# A minibinder against ribosome-binding factor A

The starting design was a 63-residue, three-helix minibinder that laid its long first helix across ribosome-binding factor A from *Gloeobacter violaceus*. All structures and outcomes here were computed predictions, untested by experiment.

Target sequence: MKTHRPARVGELIKREVSDMLLRGQIKDPRVGAGLVSVTDVEVTGDLRQAKIFVSIFGTPEAQKLTMMALAEVTGFVRQEIGHRIRLRYTPEIAFVQDRSLERGARITRLIDEIRAEEEARAAHKEEGN

Starting binder: SKKEEEEFKEDINFLKRIAKNVKDDREILKERGSEEDVKKYEEKFKKHFGISIDEFLELVKKQ

Here is the predicted structure of the unmutated complex.
């Protein structure tokens, strides 16, 4: 029988948990307080444990509420993983907050800077005509 | 300066990581969800970032 490697299991879990979160299959309003994204899944070599990294775009309060809700639903999420992915053993799961992508002000600044550069190039091109 | 150039490259790589995640998430919704699910996700993104997903992906792609 072909066995899954930790990296492949991580990819499968990421896809299924992303689906659960994006389609509102976790029935807790705190999960929808911000924009939630699964950024990575790390699976141990024995395939018994998985860390599910999530980014939450929103206020610090929305982030706190979402992480509290996710901690409370690990059993449900693990059960769904076991239903959706053919595994010899469904890993124990834990949600870990990935703060590297949650700096909304930095994202907005970078978008504004890129837009400003594009507007400057377009204005220069028109003047050159 | 050299330091400013490195910080800009890191900022662009940061945006590329976000773009990849957003693209992947929207693709999951397109495959498994409804058109309404996709529209709701796109509206939520625009509410939080002030720019549409398509505009964001194009801006990042040009970098």

Early in helix 1, binder F14, L15 and I18 covered a hydrophobic patch formed by target L101, I107 and L110. Farther along, binder D25, I28 and L29 gathered around target L22. Helix 2 rested on target L35 and F57, and helix 3 on target I111, I114 and R115. Each trial began from the current lead, the best design so far.

## The end of helix 1 and the polar rim

Trial 1 made G33Q in the loop after helix 1, where the glycine had grazed target R23. Grafting it onto the current lead loosened the predicted grip. The glutamine found no lasting partner, and binder I28 and R32 lost contacts. Glycine probably allowed a turn that other residues adopt less easily.

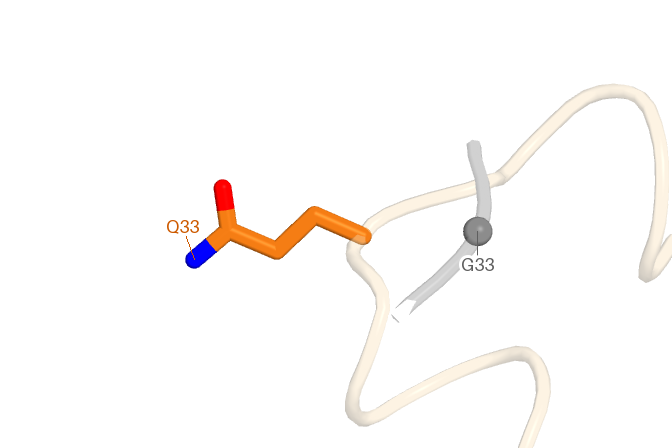
G33Q, with the old binder laid onto the new pose, the old residue gray and the new orange; target residues, blue in close-ups, are too distant to appear. The close-ups each come from a single predicted structure, whose polar contacts are dashed; the description keeps to bonds found in a majority of the models.

Trial 2 combined D25Y/Q63K. The aspartate had touched target L22 and hydrogen-bonded to target S37, while the glutamine had leaned on target I114. In silico, the pair lowered affinity sharply, leaving no reliable pose. The tyrosine may have been too bulky, though neither swap was isolated.

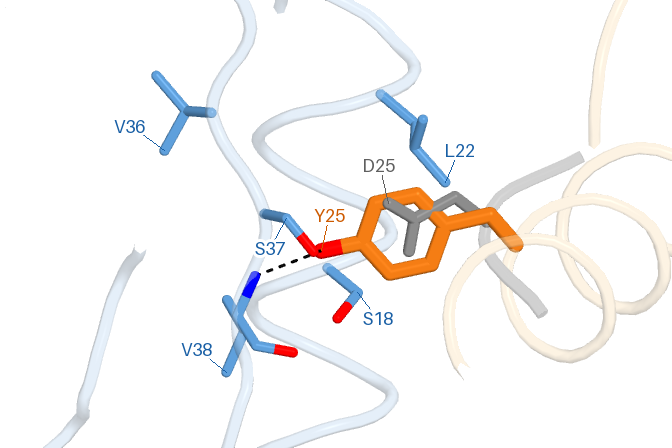
D25Y beside target S18, L22, V36, S37 and V38.

Trial 3 made D11F/I28L. Binder D11 had formed a salt bridge with target R106 and touched target L110, and binder I28 had met target R15, D19 and L22. Following the swaps, predicted binding was essentially unchanged. The phenylalanine stayed on target L110, and the leucine traded target L22 for S18. The salt bridge seemed dispensable.

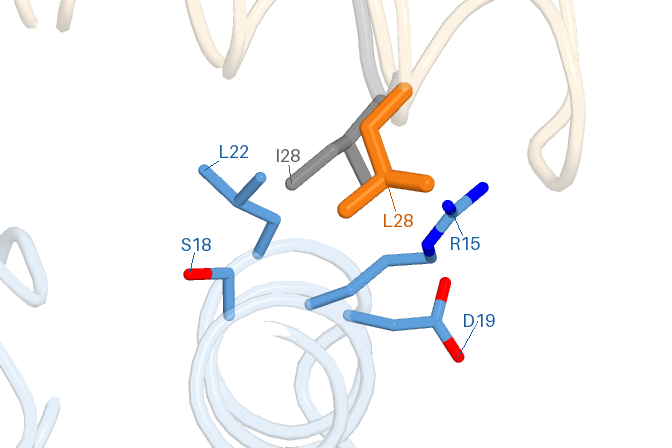
I28L beside target R15, S18, D19 and L22.

Trial 4, R32D/G33W, replaced the loop glycine and an arginine that had formed salt bridges with target E16 and D19. Relative to the current lead, it greatly weakened the modelled association, and no dependable pose emerged. An aspartate facing two acids would probably be repelled, and tryptophan may also have strained the turn.

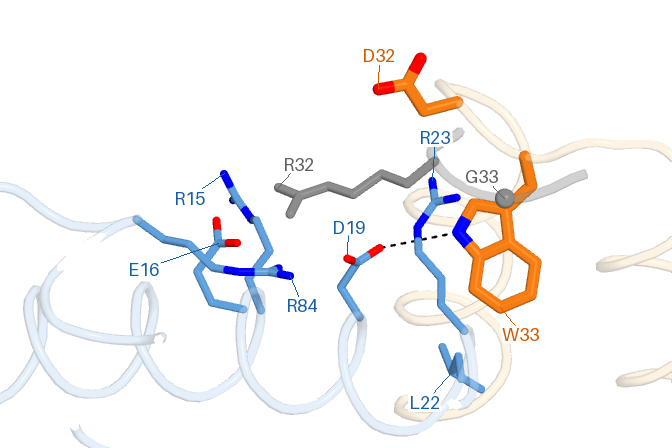
R32D/G33W near target R15, E16, D19, R23 and R84.

Trial 5 made D25V alone, at the contact with target L22 and S37. This variant was predicted to be a far weaker binder than the current lead and could not be placed with confidence. Valine lacks a polar tip and branches beside the backbone, and either feature might have been unsuitable here.

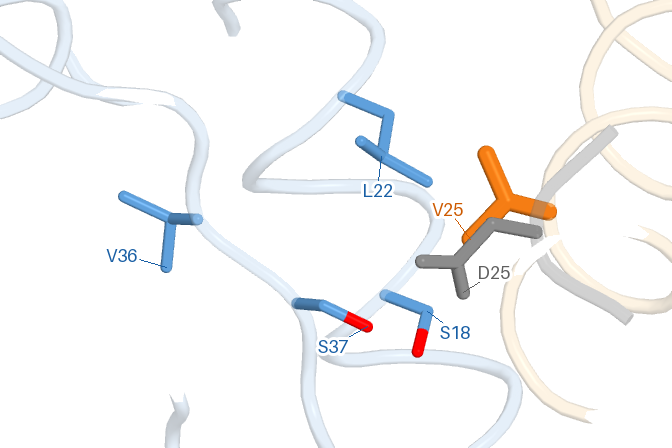
D25V beside target S18, L22, V36 and S37.

Trial 6, R17K, replaced an arginine that had hydrogen-bonded to target S100. Benchmarked against the current lead, it ranked about equally for predicted binding and was not kept. The lysine lay against target L101 instead, perhaps an even exchange of modest contacts.

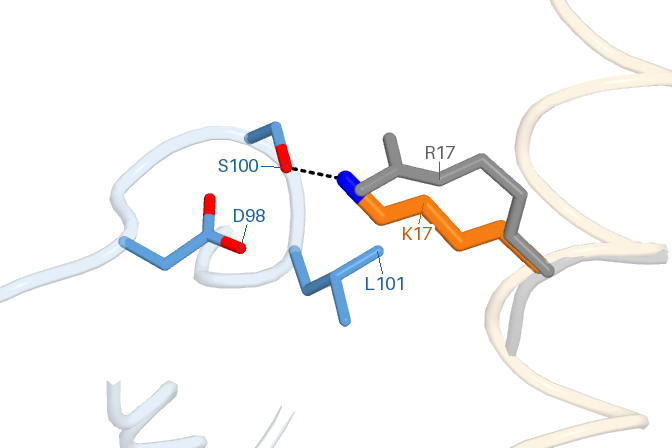
R17K beside target D98, S100 and L101.

Trial 7 made E31Y/G33F. The glutamate had held no steady contact, and the glycine had only brushed target R23. Grafting the pair onto the current lead greatly loosened its computed grip and left its pose uncertain. As every replacement of binder G33 had fared poorly, a disturbed turn was the likelier cause.

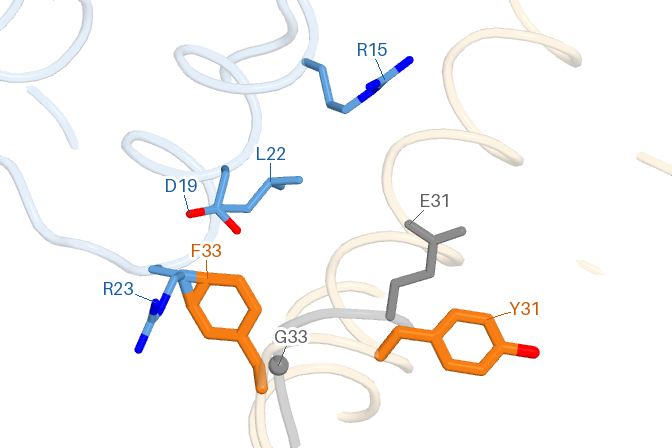
E31Y/G33F near target R15, D19, L22 and R23.

## The hydrophobic patch and its charged flanks

Trial 8 made E31Y/F49W, changing the same free glutamate and a helix 2 phenylalanine that had rested on target F57 and I107. In silico, affinity fell. The tyrosine found no partner. The tryptophan additionally reached target I111, but binder F14 and I18 lost contacts, suggesting that the larger ring displaced its neighbours.

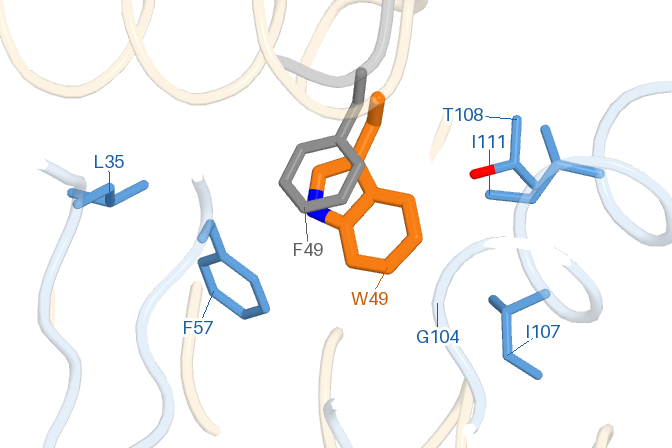
F49W among target L35, F57, I107 and I111.

Trial 9, R17K/R32K, replaced the arginine facing target S100 and the one bridging target E16 and D19. Following these swaps, the complex showed impaired binding in the model. Binder K17 held no steady contact, while binder K32 kept a salt bridge only to target E16. Since R17K alone had been neutral, position 32 probably needed arginine's broader charged group to span both acids.

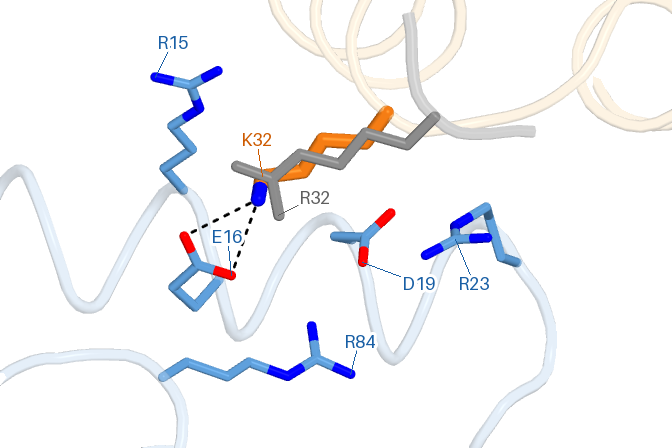
R32K near target R15, E16, D19, R23 and R84.

Trial 10 made D11L/F49L. The aspartate had engaged target R106 and L110, and the phenylalanine target F57 and I107. Relative to the current lead, the pair strengthened the predicted association and was carried forward. The leucines touched target L110 and F57 respectively, while binder F45 and H48 settled onto target L35. A smaller residue at position 49 may have let helix 2 sit closer, although credit could not be divided between the swaps.

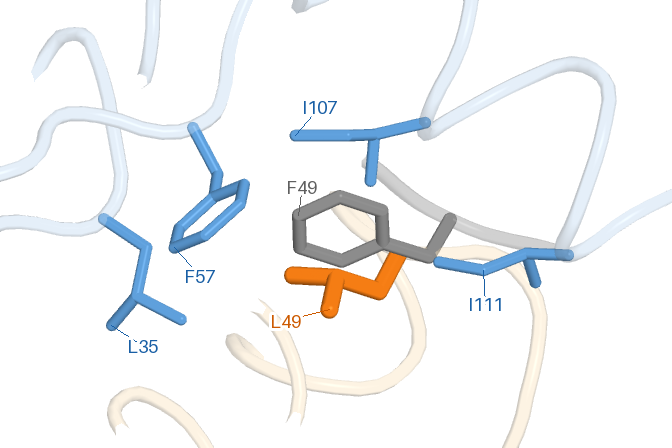
F49L among target L35, F57, I107 and I111.

Trial 11 made R17Y/L49D. The arginine had no steady partner in the new lead, and the leucine lay on target F57. This variant was a weaker predicted binder than the current lead. The tyrosine reached target T39 and L101, but the aspartate only skimmed target I107 and T108, and binder K44 lost its hydrogen bonds to the target backbone. Charge in a hydrophobic site probably unseated helix 2.

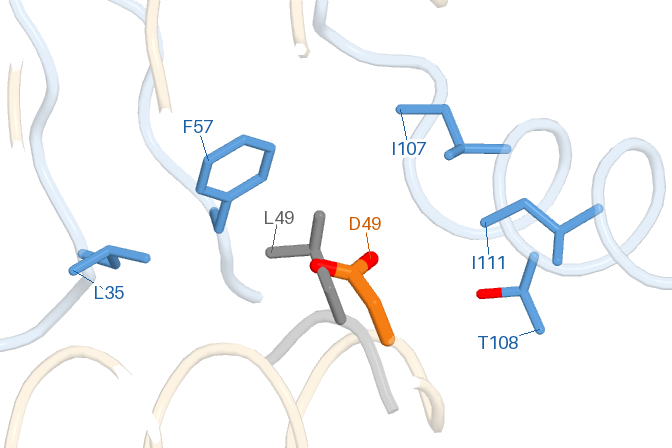
L49D among target L35, F57, I107, T108 and I111.

Trial 12, L11Y/L59Y, replaced leucines resting on target L110 and I114. Benchmarked against the current lead, it ranked about level in computed binding and was set aside. Binder Y11 hydrogen-bonded to the backbone of target R106 and L110, and binder Y59 to target E113. Such bonds may have done little more than replace bonds to water.

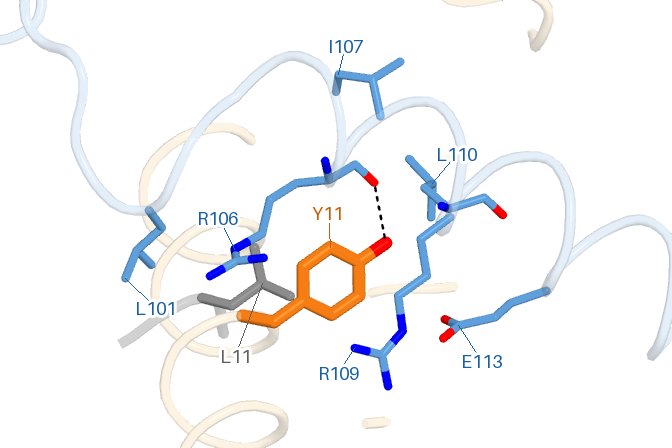
L11Y near target R106, R109, L110 and E113.

## The binding face of helix 1

Trial 13 made E10D/D25T. The glutamate had formed a salt bridge with target R103, and the aspartate had met target L22 and S37. Grafting both onto the current lead severely loosened its predicted grip. The shorter binder D10 scarcely reached its partner, and binder T25 retained only target L22. Threonine branches like valine and may have fitted similarly badly, though the lost salt bridge could also have mattered.

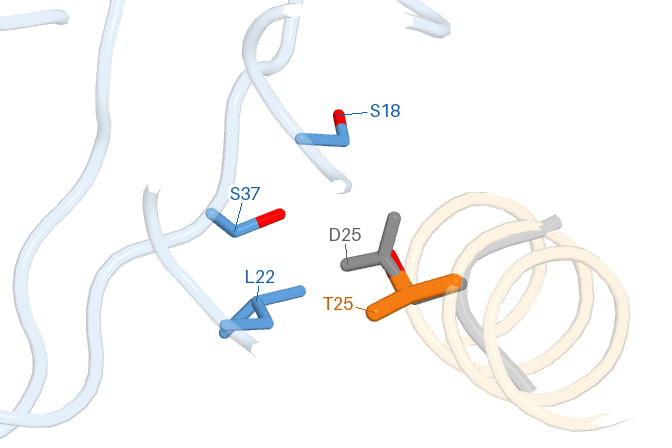
D25T beside target S18, L22 and S37.

Trial 14 made L15N/I18E. The leucine had covered target I107 and L110, and the isoleucine target F57. In silico, affinity dropped steeply. The asparagine kept only target L110, and the glutamate lay against target I107. Burying polar groups against these hydrocarbon side chains was probably costly.

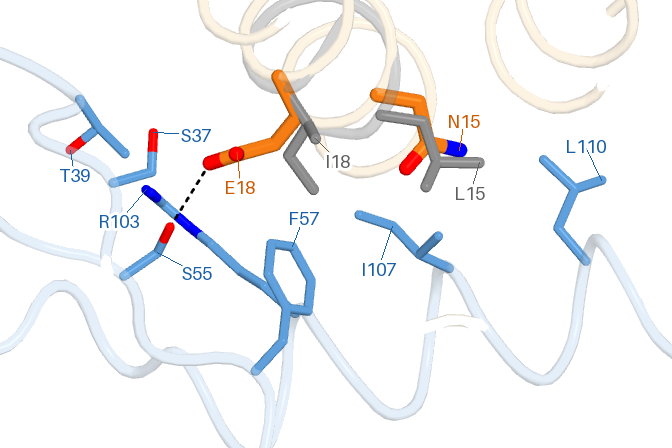
L15N/I18E near target F57, R103, I107 and L110.

Trial 15 made F8R/D25N. The phenylalanine had no lasting contact, while the aspartate still met target L22 and S37. Following the swaps, the complex showed improved predicted binding, and this design became the current lead. Binder R8 lay on target L110 and formed salt bridges with target E113 and E117, a plausible but unisolated source of the gain. Binder N25 kept target L22 without the hydrogen bond to target S37, suggesting that aspartate's shape and polarity had mattered more than its charge or that bond.

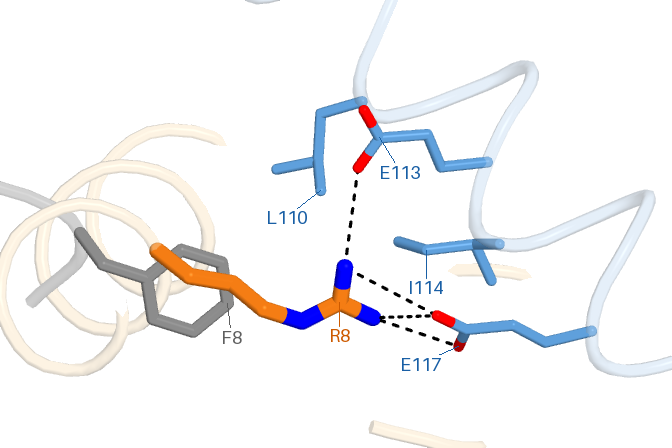
F8R beside target L110, E113, I114 and E117.

Trial 16, F14A, replaced a ring that had rested on target S100 and I107. Relative to the current lead, it strengthened the modelled association and was kept. The alanine made only glancing contact, but binder R17 now formed a salt bridge with target D98, hydrogen-bonded to target S100 and lay on target L101. Removing the ring apparently gave the arginine access to this target loop.

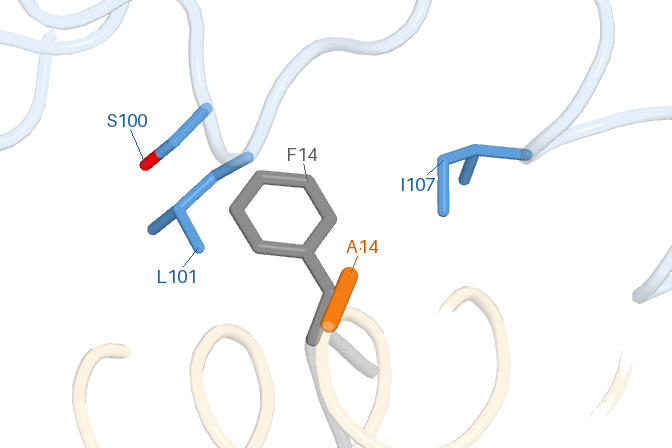
F14A beside target S100, L101 and I107.

Trial 17, L29V, replaced a leucine touching target L22. This variant was predicted to bind more weakly than the current lead. The valine kept that contact, but binder D24 lost its salt bridge to target K14, and binder D37 left target R23. Valine, a poorer helix former, may have shifted the end of helix 1.

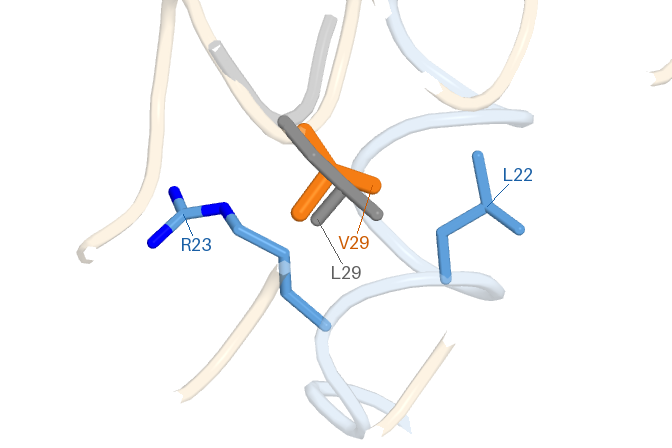
L29V beside target L22 and R23.

## The whole interface

The best design came from trial 16 and carried F8R/D11L/F14A/D25N/F49L. It was predicted to bind far better than the start, with a confidently modelled interface.

Final binder: SKKEEEERKELINALKRIAKNVKDNREILKERGSEEDVKKYEEKFKKHLGISIDEFLELVKKQ

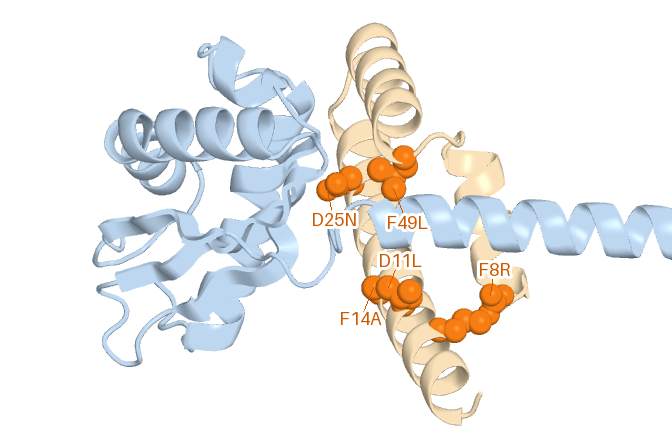
The final complex, with the target pale blue, the binder pale orange and side chains that differ from the start as orange spheres.

The predictions favored a hydrophobic centre, with binder L15, I18 and L49 covering target F57, I107 and their neighbours. Around it, they favored binder arginines facing acids: position 8 opposite target E113 and E117, position 32 opposite target E16 and D19, and position 17 opposite target D98 once binder position 14 was small. Binder position 25 did best with aspartate or asparagine and position 33 with glycine, whereas position 11 was permissive.

The predictions disfavored designs with polar groups in the hydrophobic centre, tryptophan at binder position 49, lysine or aspartate at 32, bulk at 25 or 33, or branching beside the backbone at 25 or 29. They rewarded side chains that suited the opposing surface and left their neighbours room to reach it.